Scientist: The target is a bacterial PemK family transcriptional regulator: MRRGEVRWHTFAAPDKRRPVLILTRASAIGFLNTLTVAPITSTMRGIPSEVFLDRADGFPADCAVNLDHIQTVPKAHLGSLIASLSSERMMEVQRATSFALGFDSSLI

The starting design is a 70-residue minibinder: DDDANLSREQLIALAKRSIAMVETKGKEAMAYAKTGPMPSEKARQGRKKLVAEMAKNLLKMFKAMLKELQ

The two are predicted to dock like this:
Amino acid sequence: MRRGEVRWHTFAAPDKRRPVLILTRASAIGFLNTLTVAPITSTMRGIPSEVFLDRADGFPADCAVNLDHIQTVPKAHLGSLIASLSSERMMEVQRATSFALGFDSSLI
Amino acid sequence: DDDANLSREQLIALAKRSIAMVETKGKEAMAYAKTGPMPSEKARQGRKKLVAEMAKNLLKMFKAMLKELQ
């Protein structure tokens, strides 16, 4: 389990099962019971905190990572691996996270 | 996994620095969202909302991480 993996997660009722992107750095994962994730949805709002994914990323349809909805989830509740995002996509994730706060270095 | 080398103590220090940076940068970004040049009032309100949500969520994340590490 590492940063950049997309896994299934079931949020608390009445929410549905959805893909989540692991944002927690690999060096921290072993120390933690909860991880930071961003949900992935088919709704694309066209805002700067979204990263667009497609079939090249291993997804059957267009979808978006929602970095404005970063959440913490129990590590033990993360489901099966769906995909691992490329280094280039993870750079887009870093840029989208940094854009809203106006700095050019990555916090995530 | 090029980031696998941080110790627990280094991660604690990083979380504390990250909290301080989000607080500082969040205040600066919100000030810009309120008074900086924007294409429209709708764009300004969207920018203010995005800055508020991102700063809140990043602080919550780093504080939760710090609590678990300590």
């Amino acid at each position: 389990m590492r940063r950049g993996e997309v896994r299934w997660h079931t949020f608390a009722a009445p929410d549905k099962r959805r893909p989540v992107l692991i944002l927690t750095r690999a060096s921290a994962i072993g120390f933690l019971n909860t991880l930071t994730v961003a949900p992935i949805t088919s709704t694309m709002r066209g805002i700067p905190s979204e990263v667009f994914l497609d079939r090249a990323d291993g997804f059957p349809a267009d979808c978006a990572v929602n970095l404005d909805h970063i959440q913490t989830v129990p590590k033990a509740h993360l489901g099966s691996l769906i995909a691992s995002l490329s280094s280039e996509r993870m750079m887009e994730v870093q840029r989208a996270t940094s854009f809203a706060l106006g700095f050019d270095s990555s916090l995530i | 996994d090029d980031d696998a080398n941080l110790s627990r103590e280094q991660l604690i220090a990083l979380a504390k620095r990250s909290i301080a940076m989000v607080e500082t940068k969040g205040k600066e970004a919100m000030a810009y969202a309120k008074t900086g040049p924007m294409p429209s009032e709708k764009a300004r309100q969207g920018r203010k909302k995005l800055v508020a949500e991102m700063a809140k969520n990043l602080l919550k994340m780093f504080k939760a991480m710090l609590k678990e590490l300590q």

How does it sit?

Colleague: All the structures and outcomes here are computed predictions, untested by experiment. The binder lays two helices against the target. On the first, L11 meets the target's A28 and F31, while M21, K25 and A29 reach its L107, F103 and L101. On the second, M54 nestles among the target's L67, D68, T97 and A100, and N57 and E68 form hydrogen bonds to the target's backbone.

Scientist: The first trial combines S7L and N57Y. S7 grazes the target's F31, and N57 bonds to the backbone of its D68. What happens?

Colleague: By the model, the variant is far less likely to bind, so the start remains the running best. No reliable pose emerges. A bulky tyrosine may be unable to replace asparagine's hydrogen bond, but the two edits can't be separated.

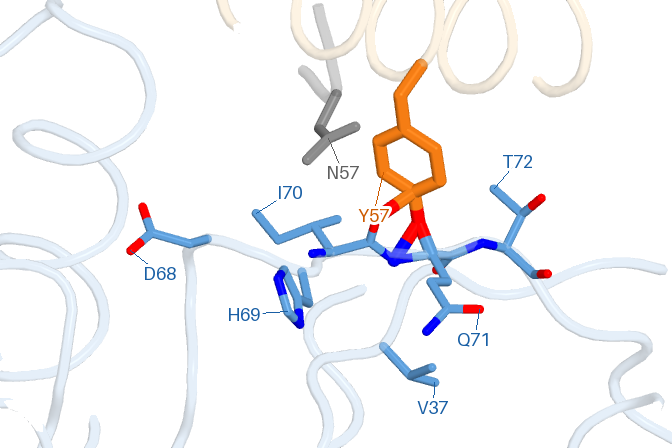
N57Y near target V37 and D68 through T72, with the old side chain gray, the new one orange and target residues blue. Only one of the repeated predictions is pictured each time, with dashes for its possible hydrogen bonds; some don't hold up in repeat predictions, and the text doesn't count them.

Scientist: What about M65I? That methionine rests against the target's L32.

Colleague: Binding becomes less likely in the model, and the edit is dropped. The pose is too uncertain to show new contacts. Isoleucine branches close to the backbone, so it may fit this spot less well than a longer, flexible chain.

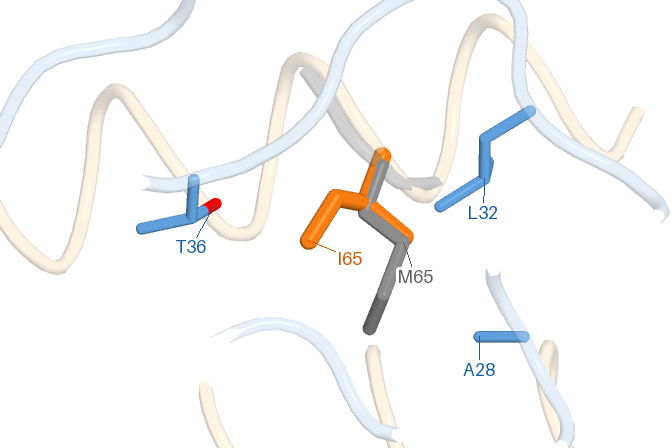
M65I beside target A28, L32 and T36.

Scientist: Next are L6K and K25D. L6, in a loop, touches the target's S27, and K25 lies along its F103.

Colleague: That pair is predicted to be much less likely to bind and is set aside. The binder has no dependable placement. Aspartate lacks the long carbon stem that lysine can lay against an aromatic ring, though losing the leucine could matter too.

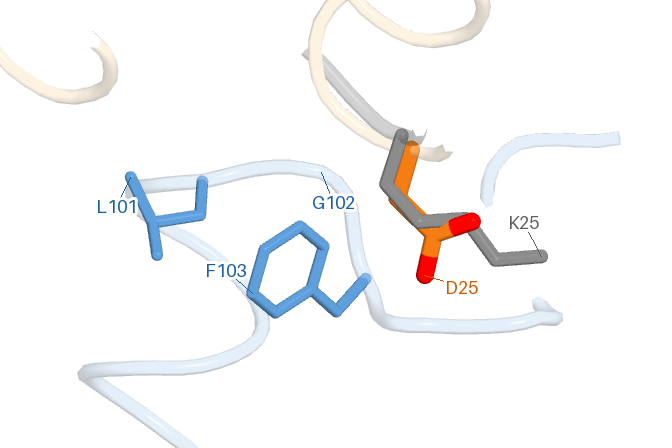
K25D with target L101, G102 and F103.

Scientist: And Y32L with E53T? Y32, on the first helix, has no lasting target contact, and E53, on the second, only brushes the target's D68.

Colleague: The model finds this more likely to bind, and it becomes the running best. L32 of the binder still makes no steady contact, but T53 settles against the target's D68. Removing a negative charge beside that aspartate plausibly helps, although neither edit is tested alone.

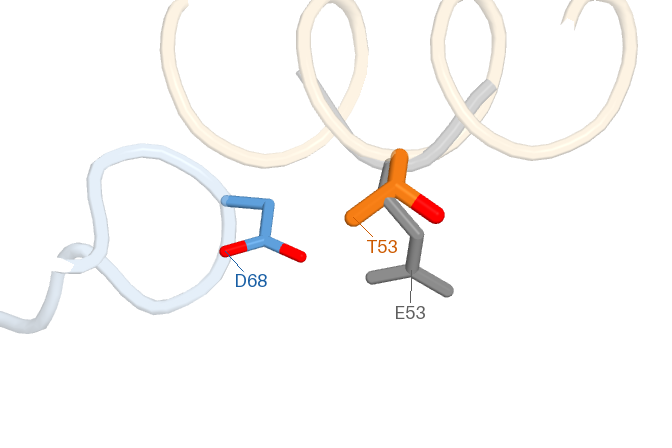
E53T next to target D68.

Scientist: How do V51T and M65Q fare? V51 skims the target's A100 and L101, and M65 leans on its L32.

Colleague: The predicted chance of binding hardly moves, so neither is kept. T51 makes a hydrogen bond to the backbone of target A100, and Q65 keeps the contact methionine had. An added hydrogen bond may only repay the cost of taking polar groups out of water.

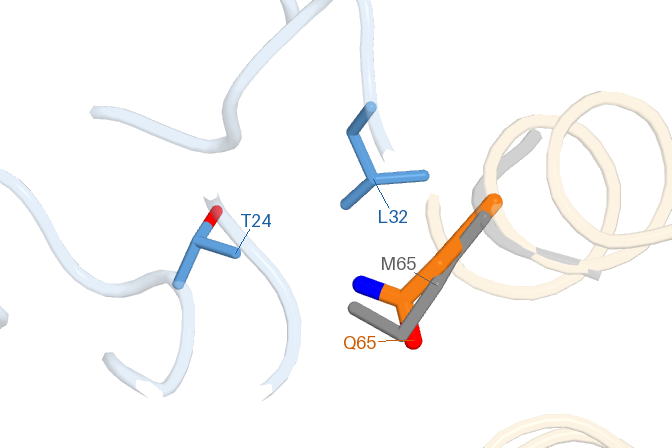
M65Q with target T24 and L32.

Scientist: Take L11I and L69F. L11 sits against the target's A28 and F31, and L69, near the end of the second helix, against its F31 and L32.

Colleague: This variant is far less likely to bind, by the model, and both leucines stay. There is no trustworthy pose to inspect. Since both touch the same target phenylalanine, that patch may be sensitive to shape even when the replacements are hydrophobic.

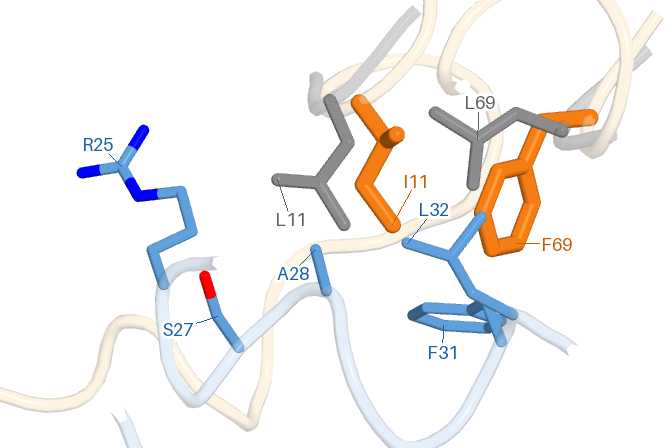
L11I and L69F laid onto the earlier design's pose, with target R25, S27, A28, F31 and L32.

Scientist: What does M65E do by itself, at that contact with the target's L32?

Colleague: It leaves the design about as likely to bind in the model, and the running best is unchanged. E65 still rests on that leucine. Like glutamine, glutamate has an unbranched stem, which may be all this contact needs.

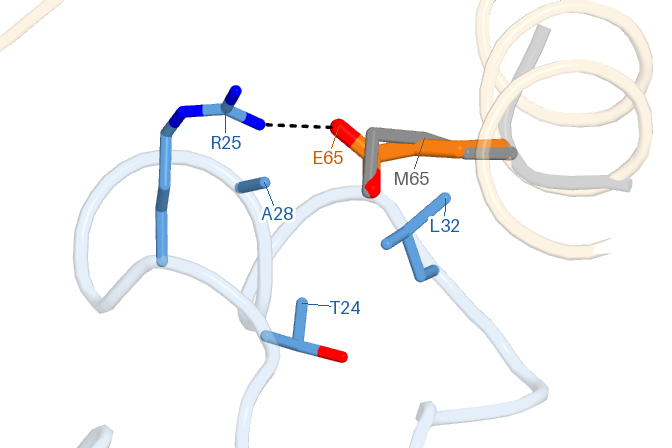
M65E among target T24, R25, A28 and L32.

Scientist: Now M65E comes with A64Q. M65 meets the target's L32, while A64 scarcely reaches its T72.

Colleague: Together they make binding more likely, by the model, and both enter the running best. E65 holds the same contact, and Q64 lightly touches the target's T34 and T72. Since M65E alone makes little difference, the gain seems to need glutamine, alone or in partnership. Its polar end could suit those threonines, but such faint contacts explain little.

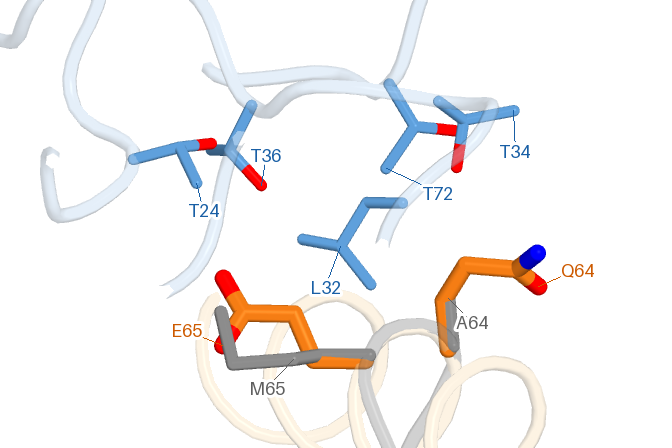
M65E and A64Q with target T24, L32, T34, T36 and T72.

Scientist: What of R47V and F62L? In the running best, R47 lies against the target's F99 and A100 and bonds to the backbone of A100. F62 contacts the target's L107.

Colleague: The model rates the pair less likely to bind, so it isn't carried forward. V47 has no steady hold on the target and L62 only grazes L107, though the binder's M54 gains contact with target L101. Valine's side chain offers neither arginine's reach nor its hydrogen bond, a plausible cause, but either edit could contribute.

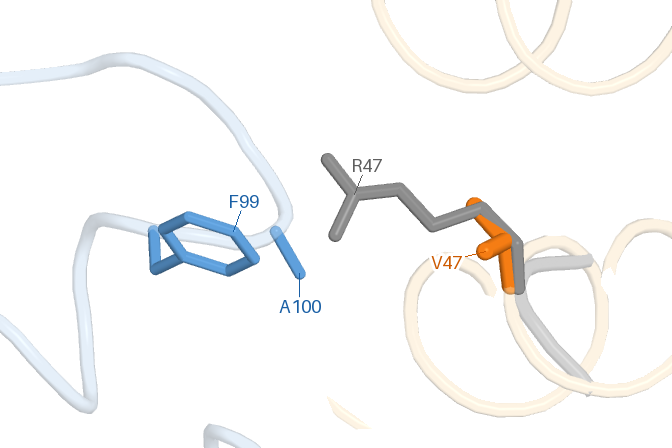
R47V beside target F99 and A100.

Scientist: Then L11R, replacing the leucine that touches the target's A28 and F31?

Colleague: Predicted binding becomes far less likely, and L11 is retained. The model can't place this variant with any certainty. A long, charged side chain probably suits that hydrophobic patch poorly, and here the loss belongs to a single edit.

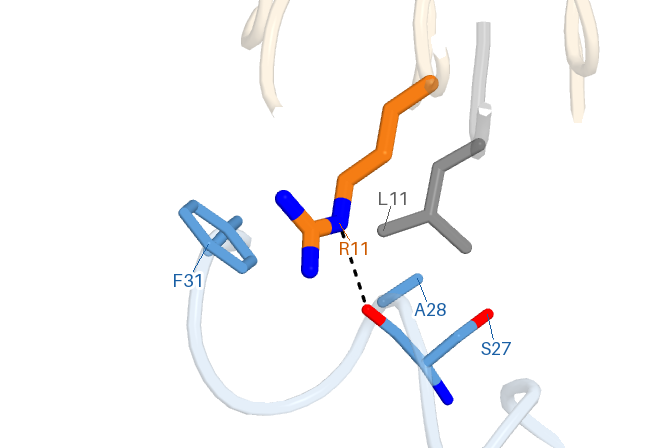
L11R with target S27, A28 and F31.

Scientist: How about V22I? That valine, on the first helix, touches the target's F103 and L107.

Colleague: The design is about as likely to bind as before, by the model, so valine stays. I22 keeps the contact with L107 but not with F103. The site seems to accept a slightly larger hydrophobic group without benefiting from it.

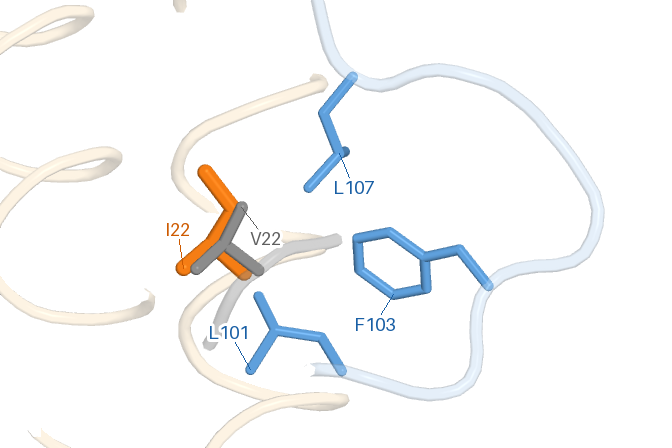
V22I near target L101, F103 and L107.

Scientist: Another trial pairs G26K with Q64R. G26 just brushes the target's L101, as Q64 does its T34 and T72.

Colleague: These come out less likely to bind in the prediction, and neither is adopted. K26 still only skims L101, while R64 sits more fully on T72. The contacts don't explain the loss. Both edits add positive charge, but its role is unclear.

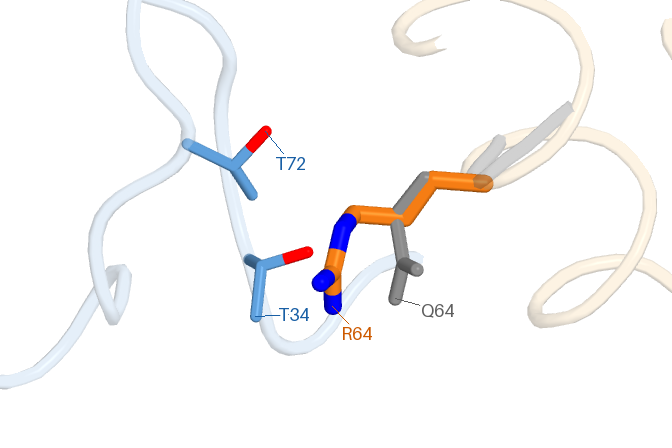
Q64R with target T34 and T72.

Scientist: And M61V? The methionine extends from the second helix to the target's T36 and I108.

Colleague: By the model, this one is more likely to bind, and it takes over as the running best. V61 keeps T36 and trades I108 for the target's I70, Q71 and T72. The binder's V22 also picks up target L101. A compact side chain may let the helix seat more snugly against the target's strands.

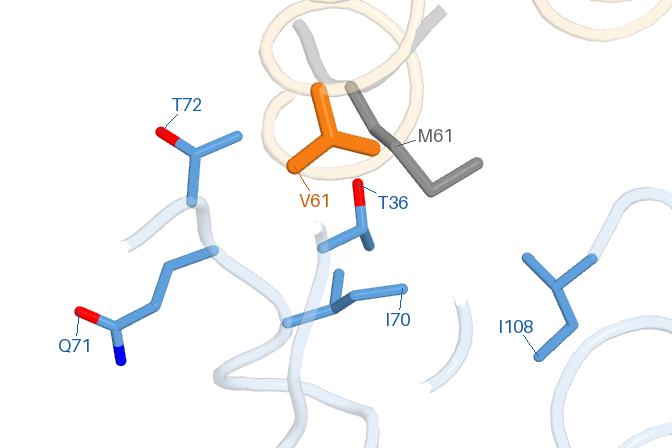
M61V among target T36, I70, Q71, T72 and I108.

Scientist: What happens with R8F and L50I? R8 lies on the target's F31, and L50 now rests on its P48.

Colleague: They leave the design less likely to bind, by the model, and are discarded. F8 still meets F31, but I50 makes only glancing contact with the target's I47 and S49. The binder's R47 also loses its hydrogen bonds to the backbone of target F99 and A100. Branching at position 50 might shift that stretch of helix, though R8F can't be excluded.

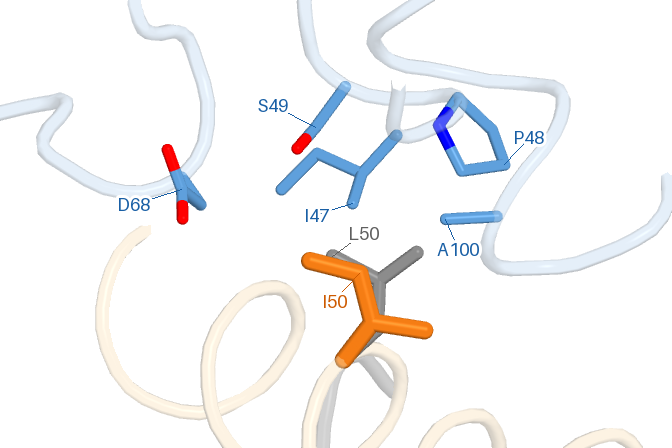
L50I with target I47, P48, S49, D68 and A100.

Scientist: Consider D2A. In the binder's opening loop, D2 touches the target's R3 and forms a salt bridge with it.

Colleague: The model sees essentially the same likelihood of binding, and D2 stays. A2 has no stable target contact, while the binder's L58 gains one with target I108. The salt bridge appears dispensable, perhaps because a charge pair on a mobile end competes with water.

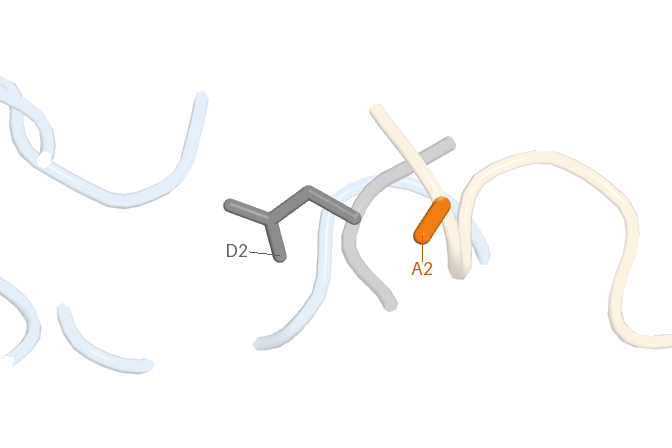
D2A, with the old binder laid onto the new pose and no target residue close enough to draw.

Scientist: What about F62Q, where the phenylalanine lies against the target's L107?

Colleague: Binding is about equally likely in the prediction, so the running best stands. Q62 makes no lasting contact, and the binder's V22 loses target L101. The ring seems to contribute little. That suggests R47V is the costlier half of its pairing with F62L, although the background and the substitution differ.

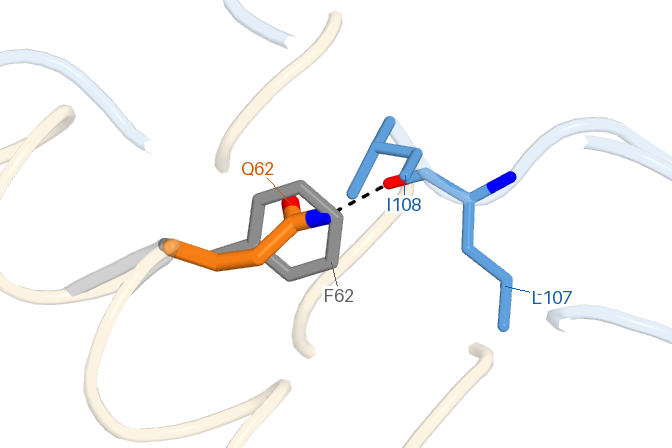
F62Q beside target L107 and I108.

Scientist: Which design is best overall?

Colleague: The one carrying Y32L, E53T, M61V, A64Q and M65E. By the model, it is far more likely to bind than the start, and its interface is confidently predicted. Its sequence is: DDDANLSREQLIALAKRSIAMVETKGKEAMALAKTGPMPSEKARQGRKKLVATMAKNLLKVFKQELKELQ

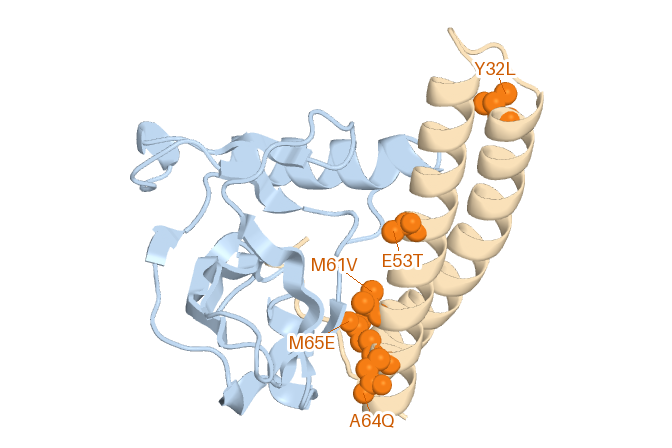
The whole final complex, with the target pale blue, the binder pale orange and side chains that differ from the start as orange spheres.

Scientist: So what does this target want from a binder?

Colleague: The predictions favor leucine at binder position 11, against the target's A28 and F31, and a compact valine at 61, against its T36 and I70 through T72. Single edits support both. They also favor glutamine at 64, near the target's T72, alongside a flexible, unbranched stem at 65, against its L32.

Paired edits give weaker support for the binder's R47 and N57 as hydrogen-bond partners for the target's backbone, leucines at 50 and 69, lysine at 25, and a neutral threonine at 53 beside target D68. The binder's M54 and E68 also sit firmly in the modelled interface, though neither is varied. Positions 2, 22 and 62 look more tolerant.

The clearest things to avoid are arginine at 11 and isoleucine at 65. Changes that cost the backbone hydrogen bonds of R47 or N57 also look risky in the predictions.